# Fitting an antibody Fv to a Myb-like domain

The starting design was an antibody Fv set against the helices and a connecting loop of a Myb-like domain-containing protein from Morella rubra. Every effect below came from comparing modelled interfaces, so structures and outcomes alike were computed, not measured.

Target sequence: MNTSDASPANGVSSSSEQEVWFAVQERALVQALKTFPKEANQRWERVAAAVPGKTVNQCKKKFALLKESFRNKKNVV

Starting design: VH: QVQLQESGPGLVKPSQTLSLTCTVSAYSSFFIEYINWIRQHPGKGLEWIGYINNNGYTNYNPSLKSRVTISRDTSKNQFSLKLSSVTAADTAVYYCAREDIEDPFDSWGQGTTLTVSS VL: DIQMTQSPSSLSASVGDRVTITCRASQNDGNDVAWYQQKPGKVPKPLIYSDGGLQSGVPSRFSGSGSGTDFTLTISSLQPEDVATYFCHQDSSSGNTFGAGTKLELK

Computed backbone of the complex, before any changes:
């Protein structure tokens, strides 16, 4: 499990459904996605490099979860 | 609620530069935003013109790229489209549309009709 | 440089019919395909996101499928309010392209 500068007390959790994200990592992800737009060369590698402690696949999964959450906010009337 | 509103001159003469403004008003958070320009020729389909993102990065339809500039006013929530050297073929309804969190075109303006005529 | 060939260009169907509209991309370049509905006199509205999710308020009779170069919008049982023009849209590393549209009418 990759972590930020402050390591959580999380033992050998291998669950991919419950990946731990700190607020600083989430903000770094959002900023990286603005810096490297959809057509950017090697976008996801560059995004992951800007998010300490996270891999390309972890960044993609987190972004998919953010999209789902945002869509649910838009659906609340 | 996110709302987009296009404004422009309605009529432009051939060889002039078309200039349109999109004003975005909303209370919602813009995490990863692209403001797109899309046009629809009379009785025809949709044509993507280009976008500008949160950081000012632009991308343009290759067939229009030599004539197109999309920009933003950093002090206002306004986005402009400039299309140079217009001809009658540029007559269309012009829309601005938002991509938020990379969900394409989730909000559209009402469109503004632009006629190129002498 | 991806062309989206949408077919048919127009279609007449009866209430209750299953309707299928297709889009074919000229090449597979990681195409993310979404679908839009434009009712007469209105602005286009999203129907289906590129991951297959339905836009809020879109009835479950609408579905999207496909991958690579071949994509399909299906209406399982046509209703009168579905009269509209339908567009596919692709977003890939090669840019953004709309299909030419399919005008759907009632018989």
């Amino acid at each position: 499990m990759n972590t930020s500068d402050a390591s959580p007390a999380n033992g050998v959790s291998s669950s991919s459904e419950q990946e731990v994200w700190f607020a600083v990592q989430e903000r770094a992800l959002v900023q990286a996605l603005k810096t490297f737009p959809k057509e950017a060369n090697q976008r996801w590698e560059r995004v992951a490099a800007a998010v300490p402690g996270k891999t390309v696949n972890q960044c993609k999964k987190k972004f998919a979860l953010l999209k789902e959450s945002f869509r649910n906010k838009k659906n609340v009337v | 609620q996110v709302q987009l509103q296009e404004s422009g001159p309605g009529l432009v003469k051939p060889s002039q530069t078309l200039s349109l403004t999109c004003t975005v008003s909303a209370y919602s958070s813009f995490f990863i935003e692209y403001i797109n320009w899309i046009r629809q020729h009379p009785g025809k389909g949709l044509e993507w013109i280009g976008y500008i993102n949160n950081n000012g990065y632009t991308n343009y339809n290759p067939s229009l790229k030599s004539r197109v500039t999309i920009s933003r006013d950093t002090s206002k929530n306004q986005f402009s489209l400039k299309l140079s050297s217009v001809t009658a073929a540029d007559t269309a309804v012009y829309y601005c549309a938002r991509e938020d969190i990379e969900d394409p075109f989730d909000s559209w303006g009402q469109g503004t009709t632009l006629t190129v005529s002498s | 440089d991806i062309q989206m060939t949408q077919s048919p260009s127009s279609l007449s169907a009866s209430v209750g019919d299953r309707v299928t509209i297709t889009c074919r991309a000229s090449q597979n370049d990681g195409n993310d395909v979404a679908w839009y509905q434009q009712k007469p006199g209105k602005v286009p509205k999203p129907l289906i996101y590129s991951d297959g999710g339905l836009q809020s308020g879109v009835p479950s009779r609408f579905s999207g499928s496909g991958s690579g170069t071949d994509f399909t919008l299906t209406i399982s049982s046509l209703q009168p309010e579905d009269v509209a023009t339908y567009f596919c849209h692709q977003d890939s590393s090669s840019g953004n392209t709309f299909g030419a549209g399919t005008k759907l009418e009632l018989k």

Numbering runs sequentially along each chain, without an antibody scheme. Binder residues are marked VH or VL.

CDR-H3 lay on a helical face of the target, where hydrophobic Phe63, Leu66 and Phe70 sat beside basic Lys67, Arg71 and Lys74. CDR-H1 and CDR-H2 covered the target from Leu33 to Glu39, where a helix gave way to the loop. Acidic side chains from both VH and VL paired with target lysines and arginines. In each round, a script made one or two swaps in the working design, the best found up to then.

## 1. VH Tyr34 in CDR-H1

Phenylalanine in place of VH Tyr34 sharply reduced predicted binding and was discarded. The tyrosine had rested against target Pro37 and Lys38 and hydrogen-bonded to the Lys38 backbone. Phenylalanine lacks only the hydroxyl, which suggested that this bond mattered, but the variant could not be placed reliably, so its contacts were unknown.

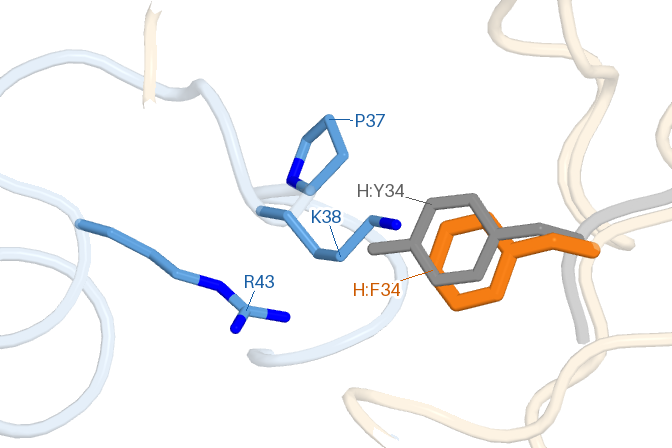
Phenylalanine (orange) in place of VH Tyr34 (gray), overlaid on the earlier design's pose, with target Pro37, Lys38 and Arg43 in blue. Throughout, dashed lines are the polar contacts of just the one model drawn; some don't hold up in repeat predictions, and the text doesn't count them.

## 2. VH Asp100 in CDR-H3

Valine in place of VH Asp100 greatly improved predicted binding and entered the working design. Both side chains lay against target Phe70. A carboxylate is costly to strip of water and gains little from an aromatic ring, so nonpolar valine was probably the better partner. Elsewhere, VH Ser29 gained a backbone hydrogen bond to target Lys34.

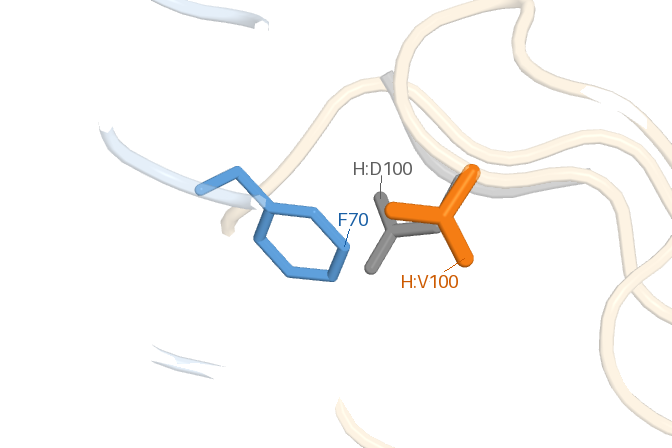
Valine in place of VH Asp100, with target Phe70.

## 3. VH Tyr57 in CDR-H2

With arginine in place of VH Tyr57, predicted binding was greatly reduced, and tyrosine stayed. Its ring had covered target Thr35 and Pro37, whereas arginine only grazed these and Glu39. The bond from VH Ser29 to target Lys34 also disappeared, as did the salt bridge from VH Asp103 to target Lys67. A flexible, charged chain apparently could not replace a flat ring against proline.

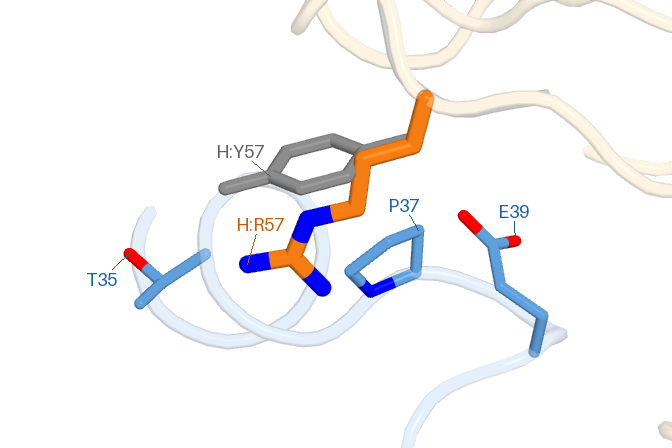
Arginine in place of VH Tyr57, with the earlier binder overlaid on the new pose beside target Thr35, Pro37 and Glu39.

## 4. VL Ser93 in CDR-L3

Asparagine in place of VL Ser93 left predicted binding essentially unchanged and was not kept. Serine had brushed target Glu39. The longer amide reached Lys38 as well, but both contacts were marginal.

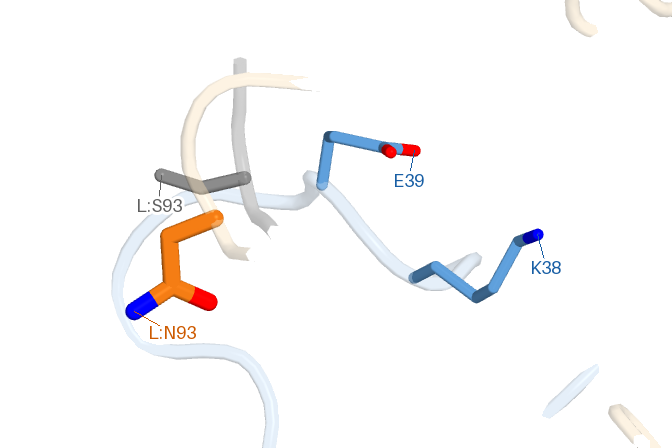
Asparagine in place of VL Ser93, with target Lys38 and Glu39.

## 5. VH Asn55 in CDR-H2

Arginine in place of VH Asn55 reduced predicted binding and was dropped. Like asparagine, it leaned on target Lys34, and it added hydrogen bonds to target Gln31 and Thr35, so the contacts alone did not explain the loss. A positive charge next to the lysine may have cost more than those bonds returned.

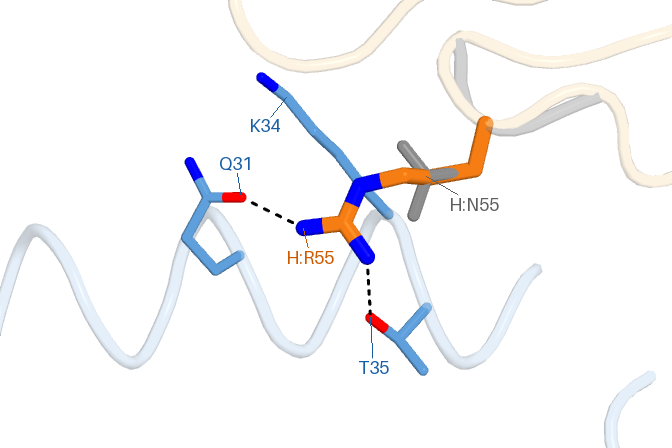
Arginine in place of VH Asn55, with target Gln31, Lys34 and Thr35.

## 6. VH Ile101 and VL Ser92

Leucine in place of VH Ile101, together with threonine in place of VL Ser92, improved predicted binding, and both were carried forward. In the preceding working design, isoleucine had touched target Lys67 and Phe70; leucine also reached Phe63 and Leu66. Threonine, in CDR-L3, skimmed target Glu39 where serine had made no lasting contact. VH Glu102 lost a backbone hydrogen bond to target Lys67. Fuller coverage of the hydrophobic patch was a plausible cause, but neither swap was tested alone.

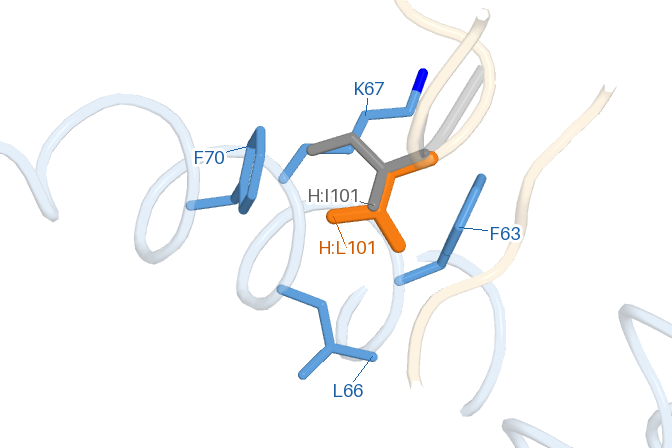
Leucine in place of VH Ile101, with target Phe63, Leu66, Lys67 and Phe70.

## 7. VH Ile32 in CDR-H1

With proline in place of VH Ile32, predicted binding improved, and the swap was adopted. Proline kept the contacts with target Val30 and Leu33 and exchanged Phe63 for Lys34. Nearby, VH Phe30 gained a backbone hydrogen bond to that lysine. Because proline restricts the backbone, it may have held CDR-H1 in a shape suited to this helix.

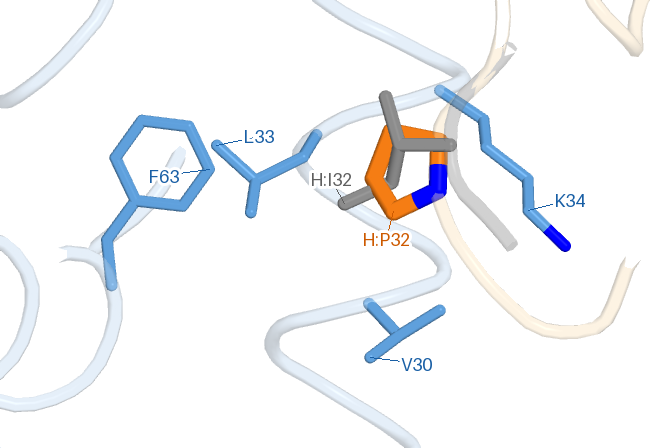
Proline in place of VH Ile32, with target Val30, Leu33, Lys34 and Phe63.

## 8. VH Asn55 and VH Glu102

This round put valine in place of VH Asn55 and aspartate in place of VH Glu102. Predicted binding was about the same, and neither was retained. Valine sat against target Lys34 as asparagine had. Aspartate preserved glutamate's salt bridge to target Arg43 and its packing against Lys38 and Phe63.

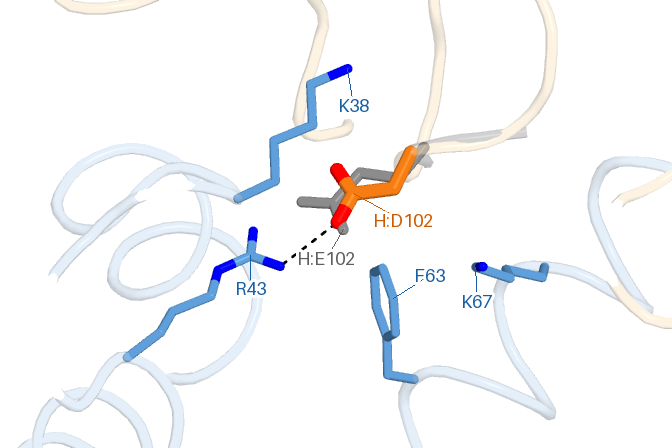
Aspartate in place of VH Glu102, with target Lys38, Arg43, Phe63 and Lys67.

## 9. VH Tyr51 and VH Asn53

Arginine in place of VH Tyr51 and aspartate in place of VH Asn53, both in CDR-H2, reduced predicted binding and were set aside. Tyrosine had lain against target Lys38 and Glu39, hydrogen-bonding to the latter. Arginine formed a salt bridge with that glutamate but brought its positive charge close to the lysine. Aspartate lost asparagine's hydrogen bond to the target Lys34 backbone and only grazed Pro37.

Around them, VH Asn55 traded packing on target Lys34 for a bond to its backbone, VH Tyr57 left target Pro37, and VL Ser56 met target Asn75. Repulsion and the lost hydrogen bond could each have contributed.

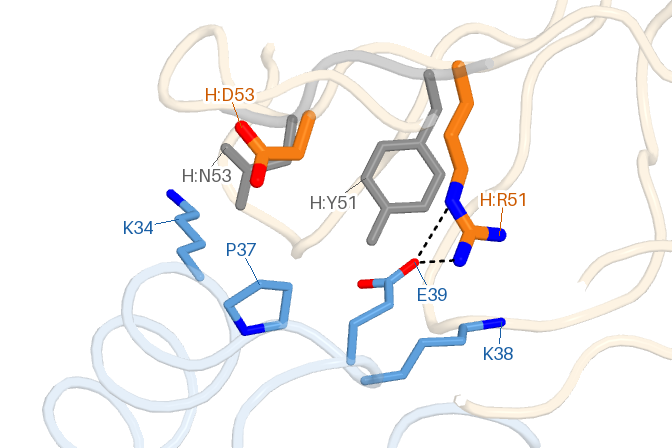
Arginine in place of VH Tyr51 and aspartate in place of VH Asn53, with target Lys34, Pro37, Lys38 and Glu39.

## 10. VH Asn54 in CDR-H2

Aspartate in place of VH Asn54 made no appreciable difference to predicted binding, so asparagine remained. Both touched target Lys34, and the new charge formed no salt bridge with it. One backbone hydrogen bond appeared, from VH Leu101 to target Lys67, while that from VH Phe30 to target Lys34 vanished.

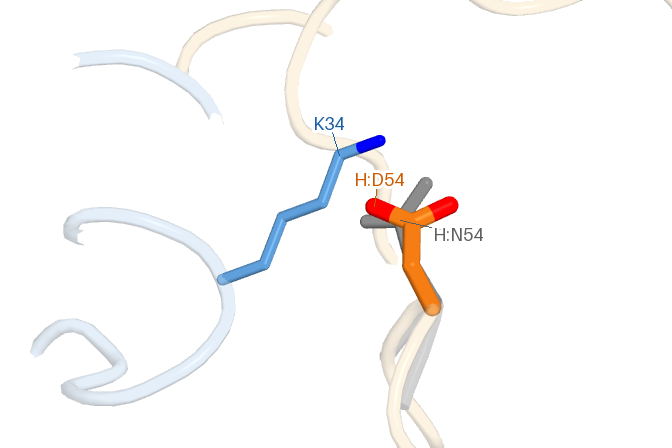
Aspartate in place of VH Asn54, with target Lys34.

## 11. VH Tyr34 in CDR-H1

Proline in place of VH Tyr34 reduced predicted binding and was rejected. It made no consistent contact, giving up both the packing against target Pro37 and Lys38 and the bond to the Lys38 backbone. VH Tyr51 also slipped off target Lys38, though VH Asn59 settled against target Glu39. Together with round 1, this suggested that the loop was best held by a ring carrying a hydroxyl.

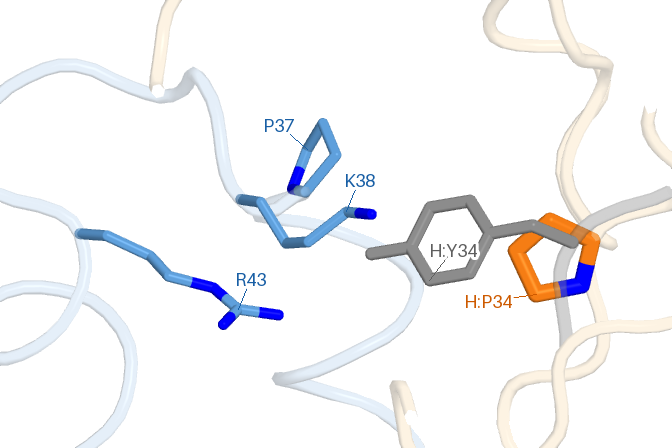
Proline in place of VH Tyr34, with target Pro37, Lys38 and Arg43.

## 12. VL Ser93 in CDR-L3

With alanine in place of VL Ser93, predicted binding was effectively unchanged, and serine stayed. Either residue only just reached target Glu39. As in round 4, the position seemed too peripheral to matter much.

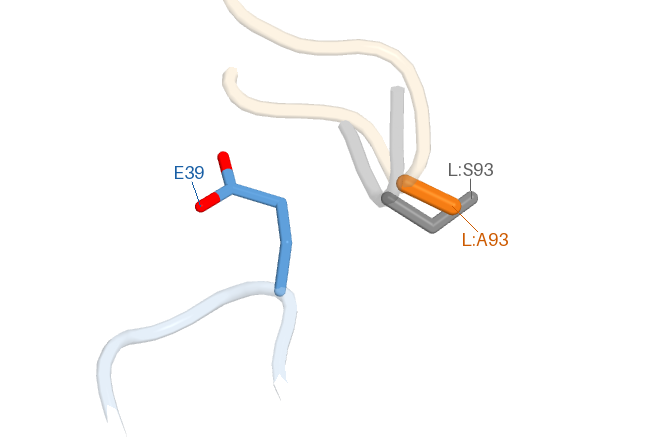
Alanine in place of VL Ser93, with target Glu39.

## 13. VH Glu102 in CDR-H3

Histidine in place of VH Glu102 reduced predicted binding by a wide margin and was not adopted. It still lay against target Lys38 and Phe63, but the salt bridge to Arg43 became a hydrogen bond, and VH Tyr34 lost its packing against target Pro37. Histidine is mostly neutral, so the missing negative charge was the likely cause.

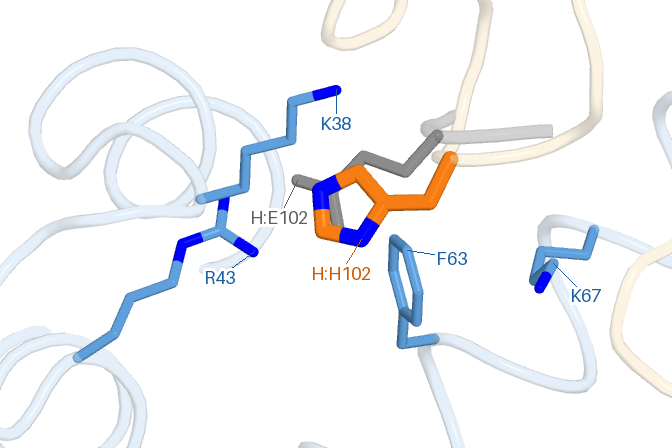
Histidine in place of VH Glu102, with target Lys38, Arg43, Phe63 and Lys67.

## 14. VH Asn53 and VH Asp103

Glycine in place of VH Asn53 came with histidine in place of VH Asp103. Predicted binding was reduced, and the working design stood. Glycine lost the hydrogen bond to the target Lys34 backbone. Histidine touched target Lys67 and Phe70 and bonded to the Lys67 backbone, but lacked aspartate's salt bridges to Lys67 and Arg71.

VH Leu101 also came away from target Leu66 and Lys67, while VH Asn55 moved from target Lys34 to bond with the Thr35 backbone. Both swaps removed polar links, and their effects could not be separated.

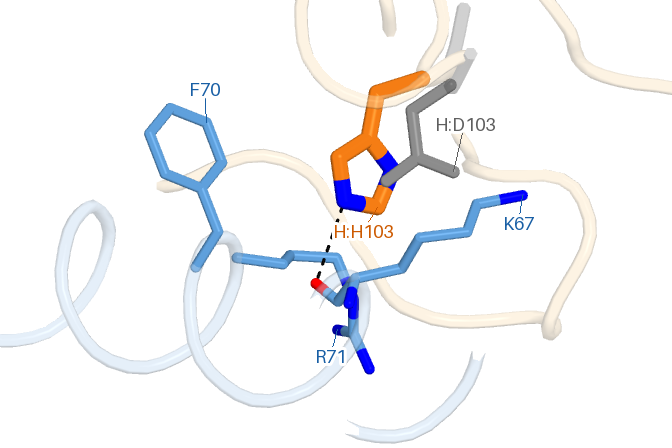
Histidine in place of VH Asp103, with target Lys67, Phe70 and Arg71.

## 15. VH Glu102 in CDR-H3

Tried alone, aspartate in place of VH Glu102 left predicted binding much the same, and glutamate was retained. The shorter acid still paired with target Arg43 and touched Lys38 and Phe63. Read with rounds 8 and 13, this implied that charge mattered more here than length.

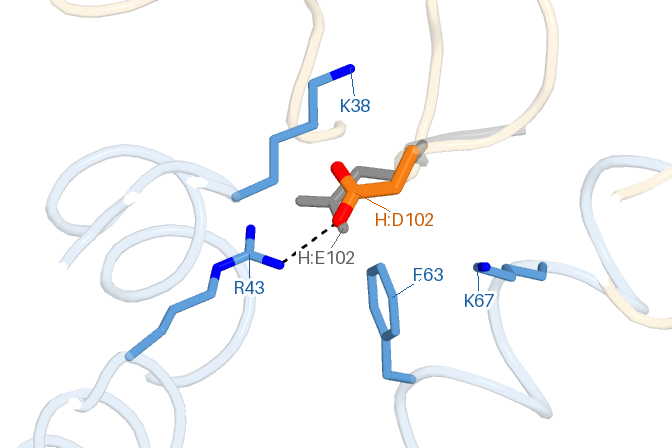
Aspartate in place of VH Glu102, with target Lys38, Arg43, Phe63 and Lys67.

## 16. VH Ser29 in CDR-H1

Threonine in place of VH Ser29 left predicted binding practically unchanged and was not taken up. Serine had been in faint contact with target Lys34. Threonine made a backbone hydrogen bond to it, with no evident benefit.

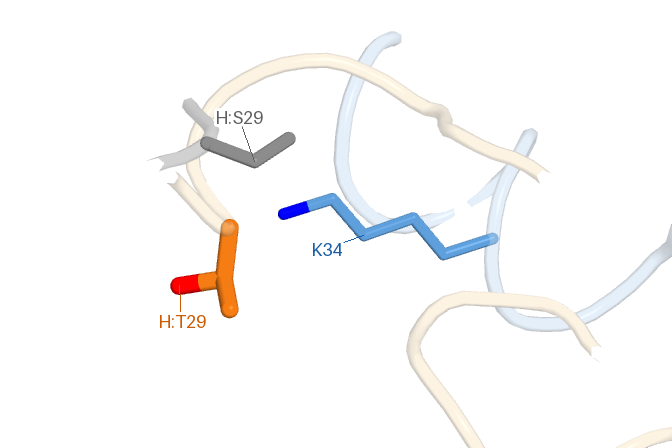
Threonine in place of VH Ser29, with target Lys34.

## The final design

The working design from round 7 was the best overall, with predicted binding greatly improved over the start. It carried proline in place of VH Ile32, valine in place of VH Asp100, leucine in place of VH Ile101 and threonine in place of VL Ser92.

Final sequence: VH: QVQLQESGPGLVKPSQTLSLTCTVSAYSSFFPEYINWIRQHPGKGLEWIGYINNNGYTNYNPSLKSRVTISRDTSKNQFSLKLSSVTAADTAVYYCAREVLEDPFDSWGQGTTLTVSS VL: DIQMTQSPSSLSASVGDRVTITCRASQNDGNDVAWYQQKPGKVPKPLIYSDGGLQSGVPSRFSGSGSGTDFTLTISSLQPEDVATYFCHQDTSSGNTFGAGTKLELK

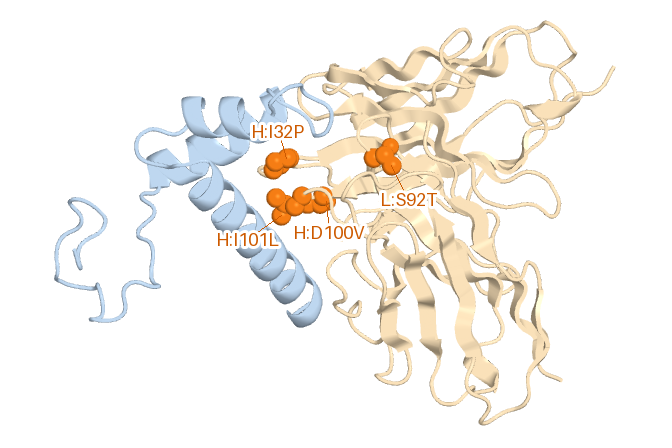
The final complex, with the target pale blue, the binder pale orange and side chains that differ from the start as orange spheres.

## What this target wants from a binder

On the helical face, the predictions favored nonpolar side chains flanked by acids. Valine at VH 100 suited target Phe70, and leucine at VH 101, adopted in a paired swap, spanned the hydrophobic patch. VH 102 needed an acid of either length for target Arg43, and VH Asp103 probably helped through target Lys67 and Arg71. The salt bridges from VH Glu99, VH Asp106, VL Asp51 and VL Asp91 persisted but went untested.

Along the target from Val30 to Glu39, the predictions favored proline at VH 32 and tyrosines at VH 34 and VH 57. Paired swaps gave less direct support for keeping VH Tyr51 and VH Asn53. VH 29, VH 54 and VL 93 tolerated the modest changes tried.

The predictions argued against removing the VH Tyr34 hydroxyl, placing an acid at VH 100 or neutralizing the acid at VH 102. They also disfavored every variant that put arginine into CDR-H2, near the target's lysines, even when it made new polar contacts.